Engineer: This site on ketosteroid isomerase mixes greasy side chains with charged ones and exposed backbone, so a binder has to cover the first without leaving the others short of polar partners.

The target is: MIQMHQDLLAKAYAAFNTRNIDAALAVMHPDIEWANLMQGGHVHGHEAVRDYWTHQWSIINPHVEPKKFQLDETGQIAVDVHLVVRDLDGNVMEDRMVQHIYIIKDDLIQRMDIKES

The starting nanobody is: QVQLQESGGGLVQPGGSLRLSCAASGFTFRNYFLSWVRQAPGEGREWVSTILVGTGTTYYADSVKGRFTIARDNVKNTLYLLMDSLKSDDTAVYYCARRRMSSNDYDYWGQGTQVTVSS

Computed backbone of the complex, before any changes:
């Protein structure tokens, strides 16, 4: 169970890092709620996630490296992520650990929240 | 060394106008979201407005929409808040803050500038 969800999340991170938005959306539930770092709250649904990431990648160049996966007592999956954000010229803007919190529904990612670690 | 320095606060009558400035240094100004956040006496901090400096894209709290304008000068590395139609409940210390690009919080804050709206 946890290993299958780890593989699902690892596919999502790899797709993000390669800018393969169709591959990332393929592992997301149609009702996906993805944390919006630009405005707060969440974006909802595949088309909103596509628009959000397309815009984000036009202004910054993030790289996300999952380091540790934990199933919590509420059934959510916490991922410790090494995040490096570069500007479009390659200069590092941020290099830190954050925690992503996932809800999986029907073997698809249904929600992502960001928790500062 | 990242620094944010606010100025331009003061005493103003209801219906009046004021312009706040925030001088920014120590980072690539155009790459960041910068915000105005205010704190009234005895209250928590309240988000007011945000700008993505490079694109000029702006966001406003409902309480200030139509009355406040966030702006920037990329040559002077300066953020502005143009406040019109001021009301008594706009009285607060106004902070300039830099948003993180990795989470929904702020990594650097200015010292704040006092705005007092009083008849």

Analyst: The structures are models, and every effect on binding is an estimate untested by experiment. Numbering runs sequentially along each chain, not by an antibody scheme.

Engineer: Take binder asparagine 31 to leucine with phenylalanine 33 to isoleucine, in CDR1. Asn31 hydrogen-bonds to target Asp87 and touches target Met93, while Phe33 rests on target Met38. Where does this mutant stand against the start, our baseline?

Analyst: Far behind in predicted binding, and no reliable bound arrangement emerges. Losing the amide or the ring could be responsible, but the pair doesn't separate them.

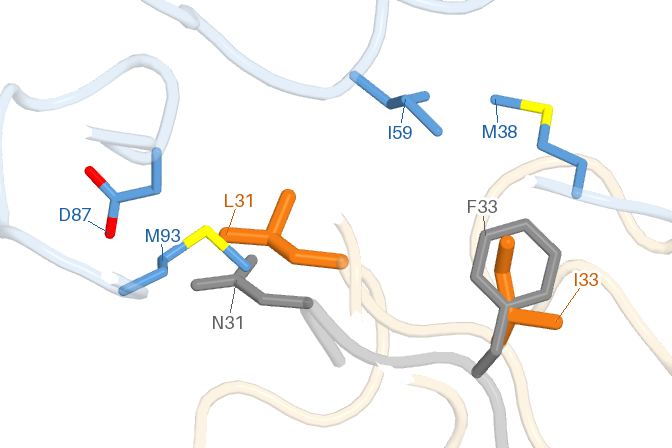
Asparagine 31 to leucine and phenylalanine 33 to isoleucine, old side chains gray and new orange, with target Met38, Asp87 and Met93 in blue. Only one of the repeated predictions is pictured each time, with dashes for its possible hydrogen bonds; some don't hold up in repeat predictions, and the text doesn't count them.

Engineer: In CDR3, Ser102 touches target Leu83 and hydrogen-bonds to target Glu94 and Arg96. How would you classify serine 102 to glutamine?

Analyst: Affinity-reducing, by prediction. The binder's placement becomes uncertain, but a longer side chain plausibly won't fit where a small hydroxyl makes close hydrogen bonds.

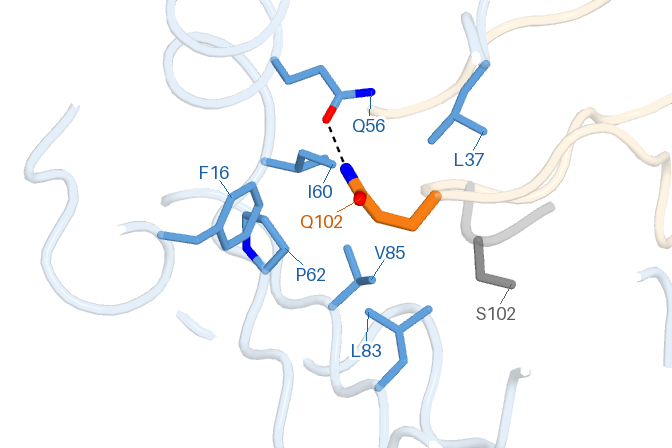
Serine 102 to glutamine, with target Leu37, Leu83 and Val85.

Engineer: Rate arginine 30 to threonine, at a CDR1 position with no steady target contact: helps, hurts or neutral?

Analyst: Neutral in the model, so the baseline stays. Threonine finds no partner either. Binder Asn31 loses its bond to target Asp87, and binder Tyr32 leaves target Met93, apparently at little cost.

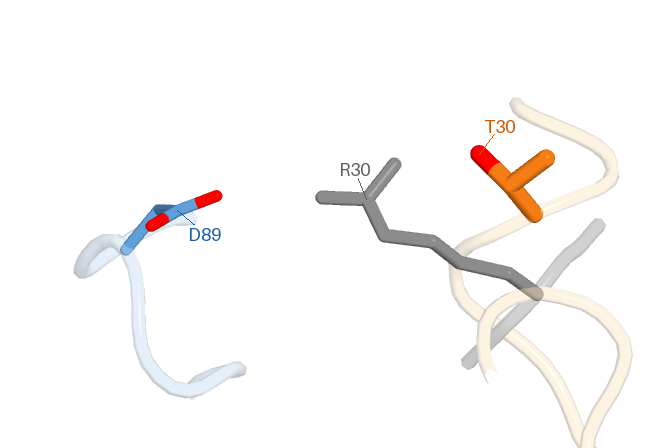
Arginine 30 to threonine, with target Asp89.

Engineer: In the baseline, Tyr32 lies against target Met93. Claim: tyrosine 32 to alanine leaves binding about equal. True or false?

Analyst: False; the mutant is predicted to bind better and becomes the baseline. Ala32 has no lasting contact, and binder Asn31 loses its bond to target Asp87, while binder Tyr59 gains contact with target His55. The binder may settle differently, though the contacts offer no clear explanation.

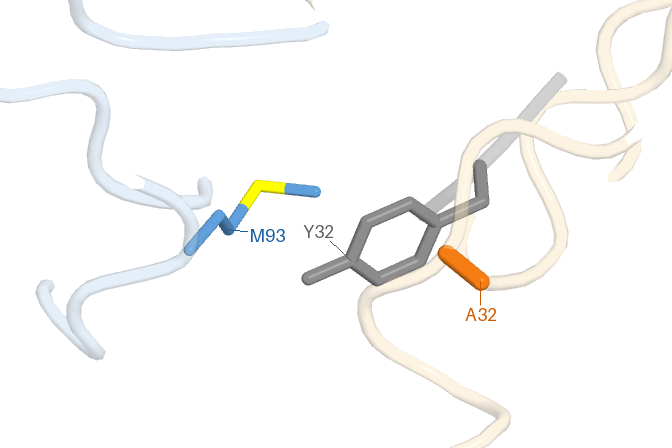
Tyrosine 32 to alanine, with target Met93.

Engineer: Thr55 in CDR2 touches target Ile59. Does threonine 55 to arginine improve binding, or is it a liability?

Analyst: It's a predicted liability, so threonine stays. Arginine keeps that contact and also reaches target Leu88. Placing a charge beside two hydrocarbon side chains may cost more than the added contact repays.

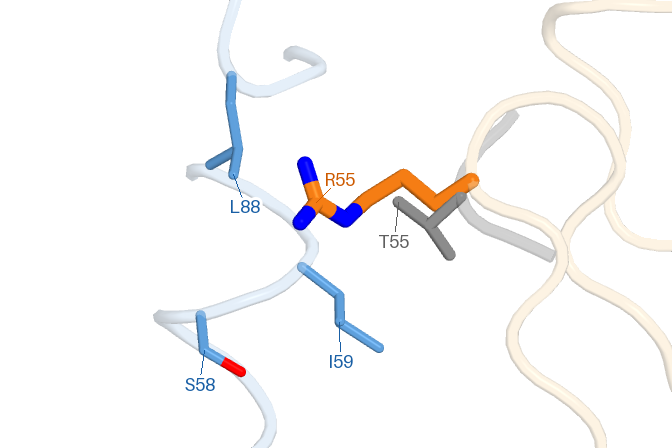
Threonine 55 to arginine, with target Ser58, Ile59 and Leu88.

Engineer: Met101 in CDR3 nestles against target Ile60, Val85 and Met93, with a backbone hydrogen bond to target Glu94. Where does methionine 101 to leucine stand?

Analyst: Level with the baseline in modelled binding, and it isn't adopted here. Leucine loses Ile60 but keeps the rest, suggesting that either flexible methionine or branched leucine can cover this hydrophobic patch.

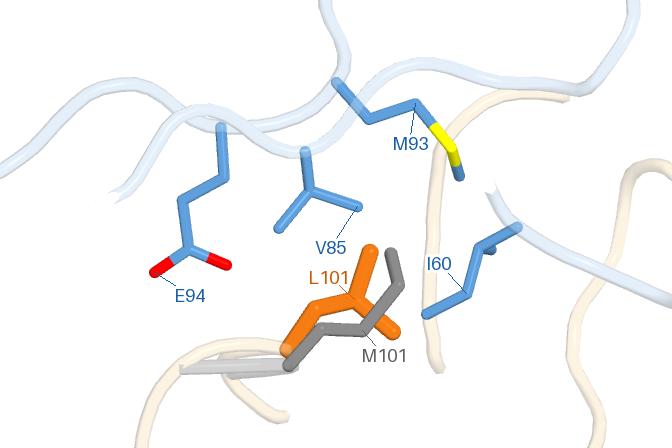
Methionine 101 to leucine, with target Ile60, Val85, Met93 and Glu94.

Engineer: Classify asparagine 31 to aspartate with serine 102 to asparagine. Binder Asn31 now touches only target Met93; binder Ser102 sits against target Leu83 and Arg96, bonding to Arg96 and Glu94.

Analyst: Strongly affinity-reducing, as computed, with no trustworthy pose to inspect. A new charge beside methionine and crowding at position 102 are both plausible causes. Neither swap is kept.

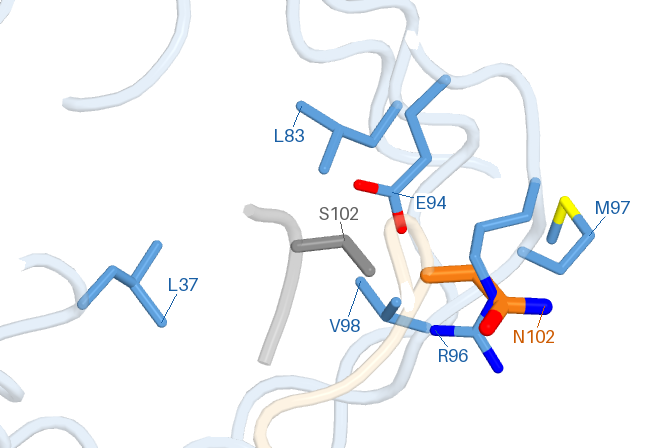
Serine 102 to asparagine, laid onto the baseline's pose, with target Leu83, Glu94 and Arg96.

Engineer: Rate methionine 101 to leucine together with asparagine 104 to leucine. Met101 sits on its hydrophobic patch, and Asn104, also in CDR3, touches Leu37 in a target loop.

Analyst: The pair helps predicted binding, and both swaps enter the baseline. Leu101 again keeps target Val85, Met93 and the Glu94 bond, while Leu104 covers target Leu37 and Gly40. Since the swap at 101 is neutral alone, the gain probably comes from 104, where a hydrocarbon suits Leu37 better than an amide does.

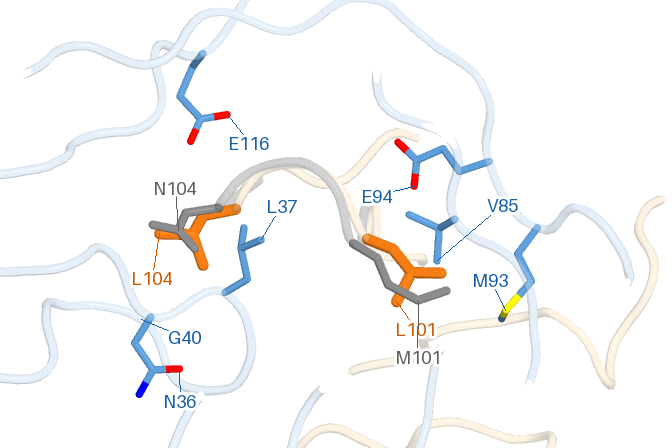
Methionine 101 to leucine and asparagine 104 to leucine, with target Leu37, Gly40, Val85 and Met93.

Engineer: Asp105 in CDR3 lies against target Glu116, acid beside acid. True or false: aspartate 105 to glutamate leaves binding about the same?

Analyst: False; the mutant is expected to bind better and is carried forward. Glu105 still touches Glu116 and now hydrogen-bonds to target Ser117, at both backbone and side chain. The extra methylene may let the carboxylate find a more comfortable position in this baseline.

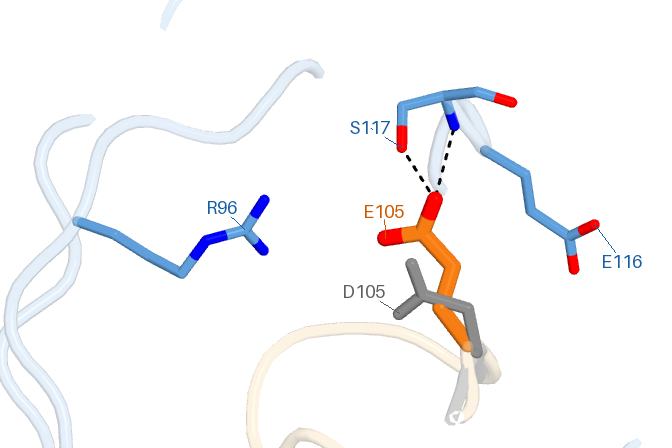
Aspartate 105 to glutamate, with target Arg96, Glu116 and Ser117.

Engineer: Leu52 in CDR2 meets Ile59 on a target helix. Is leucine 52 to tryptophan an improvement or a liability?

Analyst: A liability in the prediction, so leucine remains. Tryptophan spreads over target Ile59, Ile60 and Met93. Target Asp87 regains its hydrogen bond from binder Asn31 but loses a salt bridge that binder Arg30 makes in the baseline. The bulky ring may nudge neighbouring CDR1 out of place.

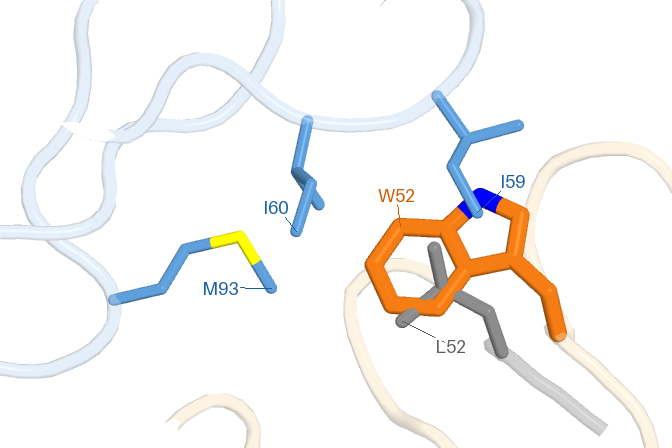
Leucine 52 to tryptophan, with target Ile59, Ile60 and Met93.

Engineer: Where does leucine 52 to tryptophan stand when joined by tyrosine 59 to glycine? Leu52 touches target Ile59, while the binder's Tyr59, also in CDR2, lies against target Met38, Gln39 and His55 and hydrogen-bonds to that histidine.

Analyst: Far behind the baseline in computed binding. Trp52 touches target Ile59 and Ile60, and Gly59 holds nothing. Target Asp87 trades partners as before, and binder Arg100 gains a salt bridge to target Glu94. The drop exceeds that for tryptophan alone, which suggests the tyrosine matters.

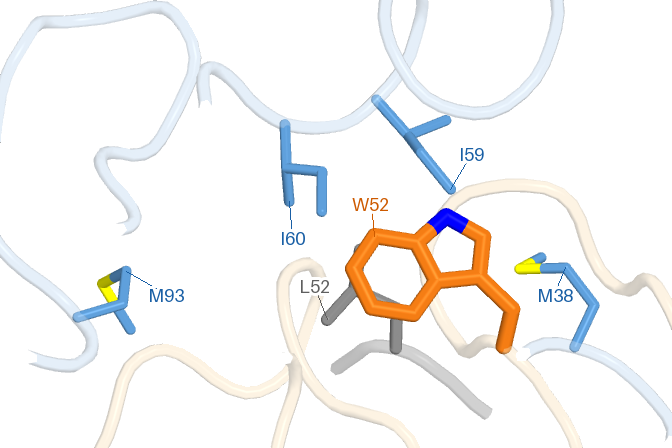
Leucine 52 to tryptophan in the double mutant, with target Met38, Ile59, Ile60 and Met93.

Engineer: Binder Ala32 has no steady partner on the target. Classify alanine 32 to tyrosine, which restores the starting residue.

Analyst: Affinity-enhancing, by prediction, and it becomes the baseline. Tyr32 makes no steady contact itself. Binder Arg99 gains a hydrogen bond to the backbone of target Met38, and binder Ser103 and the Leu104 backbone bond to target Glu116. Binder Leu52, Ser102 and Leu104 lose touch with target Ile59, Leu83 and Gly40, respectively. Since the opposite swap is favored earlier, the effect probably depends on context, perhaps the altered CDR3.

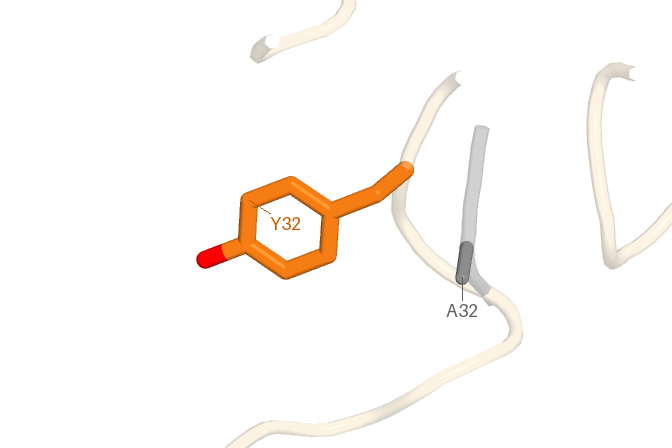
Alanine 32 to tyrosine, with no target residue near enough to draw.

Engineer: Binder Glu105 now rests against target Glu116, their charges close. Does glutamate 105 to aspartate help, hurt or do neither?

Analyst: Neither, in the model, so glutamate stays. Aspartate loses the direct contact but remains near the like charge. The bonds to target Ser117 are already absent from this baseline, which may be why length no longer matters.

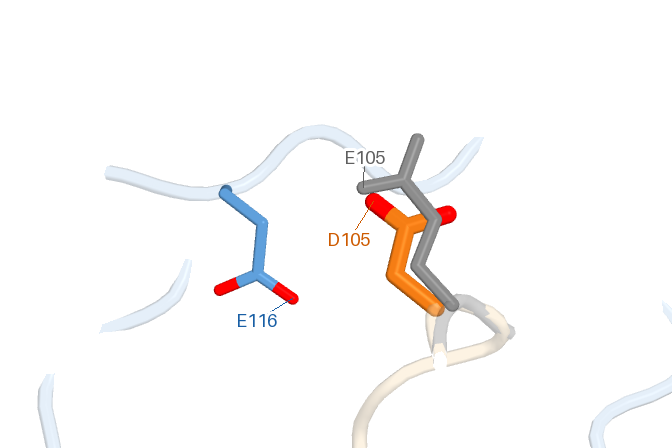
Glutamate 105 to aspartate, with target Glu116.

Engineer: Consider threonine 57 to leucine with leucine 101 to tyrosine. Thr57 in CDR2 touches target Ile59; Leu101 holds target Val85, Met93 and Glu94. True or false: mutant and baseline bind about equally?

Analyst: False; the mutant is predicted to bind far worse. Leu57 still meets Ile59. Tyr101 keeps Val85 and the backbone bond, leaves Met93, and reaches target Leu37, Met38, Gln56, Ile60 and Leu83, hydrogen-bonding to Gln56. So many neighbours could mean crowding, but neither swap can be blamed alone.

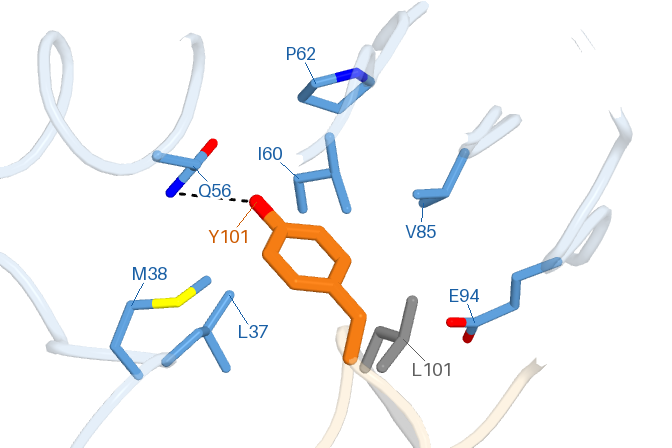
Leucine 101 to tyrosine, with target Leu37, Met38, Gln56, Ile60 and Val85.

Engineer: Binder Asn31 leans on target Met93. Does asparagine 31 to isoleucine improve binding, or is it a liability?

Analyst: A large predicted liability, so asparagine stays. Isoleucine touches the same methionine, so the contacts don't explain it. Asparagine may support the shape of CDR1, which would also fit the poor double mutants carrying leucine or aspartate here.

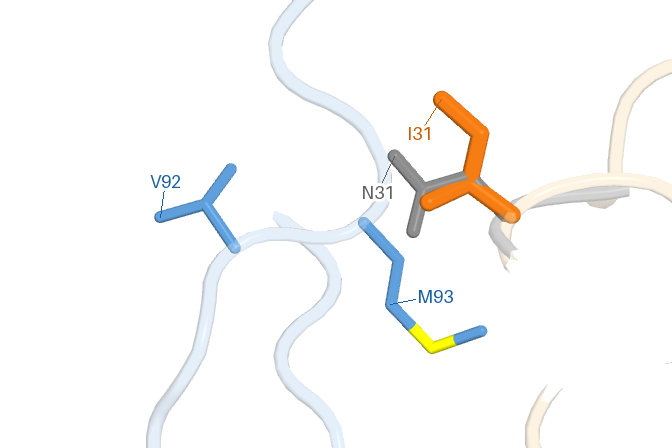
Asparagine 31 to isoleucine, with target Val92 and Met93.

Engineer: Binder Leu104 touches target Leu37, and its backbone bonds to target Glu116. Where does leucine 104 to isoleucine stand?

Analyst: Level with the baseline in predicted binding, so leucine is retained. Isoleucine keeps the backbone bond and rests on Glu116 instead of Leu37. The position seems to tolerate either branching pattern.

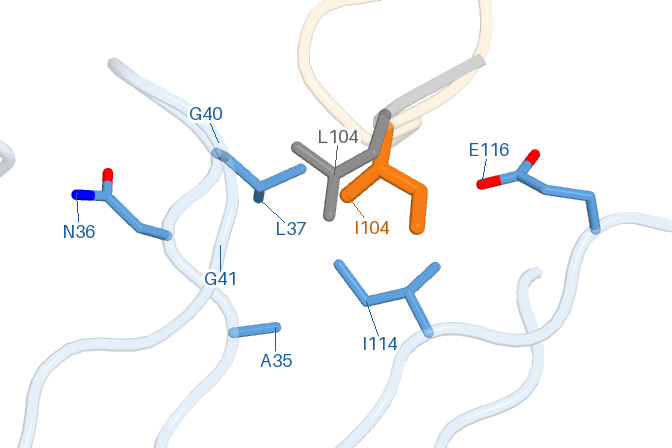
Leucine 104 to isoleucine, with target Leu37, Gly40 and Glu116.

Engineer: Which design ranks best overall?

Analyst: The one carrying methionine 101 to leucine, asparagine 104 to leucine and aspartate 105 to glutamate, with Tyr32 as at the start. It is predicted to bind far better than the starting nanobody, and its interface is modelled with confidence.

Its sequence is: QVQLQESGGGLVQPGGSLRLSCAASGFTFRNYFLSWVRQAPGEGREWVSTILVGTGTTYYADSVKGRFTIARDNVKNTLYLLMDSLKSDDTAVYYCARRRLSSLEYDYWGQGTQVTVSS

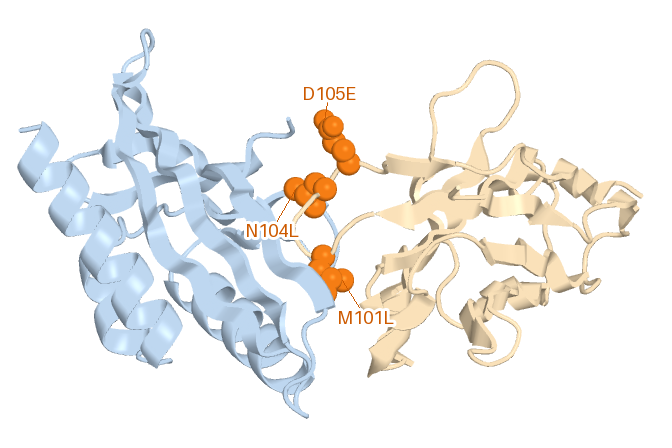
The whole final complex, target pale blue and binder pale orange, with side chains that differ from the start as orange spheres.

Engineer: So what does this target want from a binder?

Analyst: The predictions favor a CDR3 that combines medium-sized hydrophobic side chains with close hydrogen bonds. That means leucine or methionine at 101 against target Val85 and Met93, a small serine at 102 bonding to target Glu94 and Arg96, and leucine or isoleucine at 104. Binder Arg99 and Ser103 add bonds to the target's loop backbone and Glu116, respectively. At 105, glutamate matches or beats aspartate, depending on context.

Elsewhere on the binder, they favor keeping Asn31 beside target Met93 and Tyr59 against target Met38, Gln39 and His55. Binder Phe33 also covers Met38, though no mutant isolates its worth, and the best residue at 32 appears to depend on the rest of the design. They disfavor arginine at 55, tryptophan at 52 and longer amides at 102, and cast doubt on tyrosine at 101 paired with leucine at 57. On this surface, a larger side chain that touches more of the target often comes with weaker predicted binding.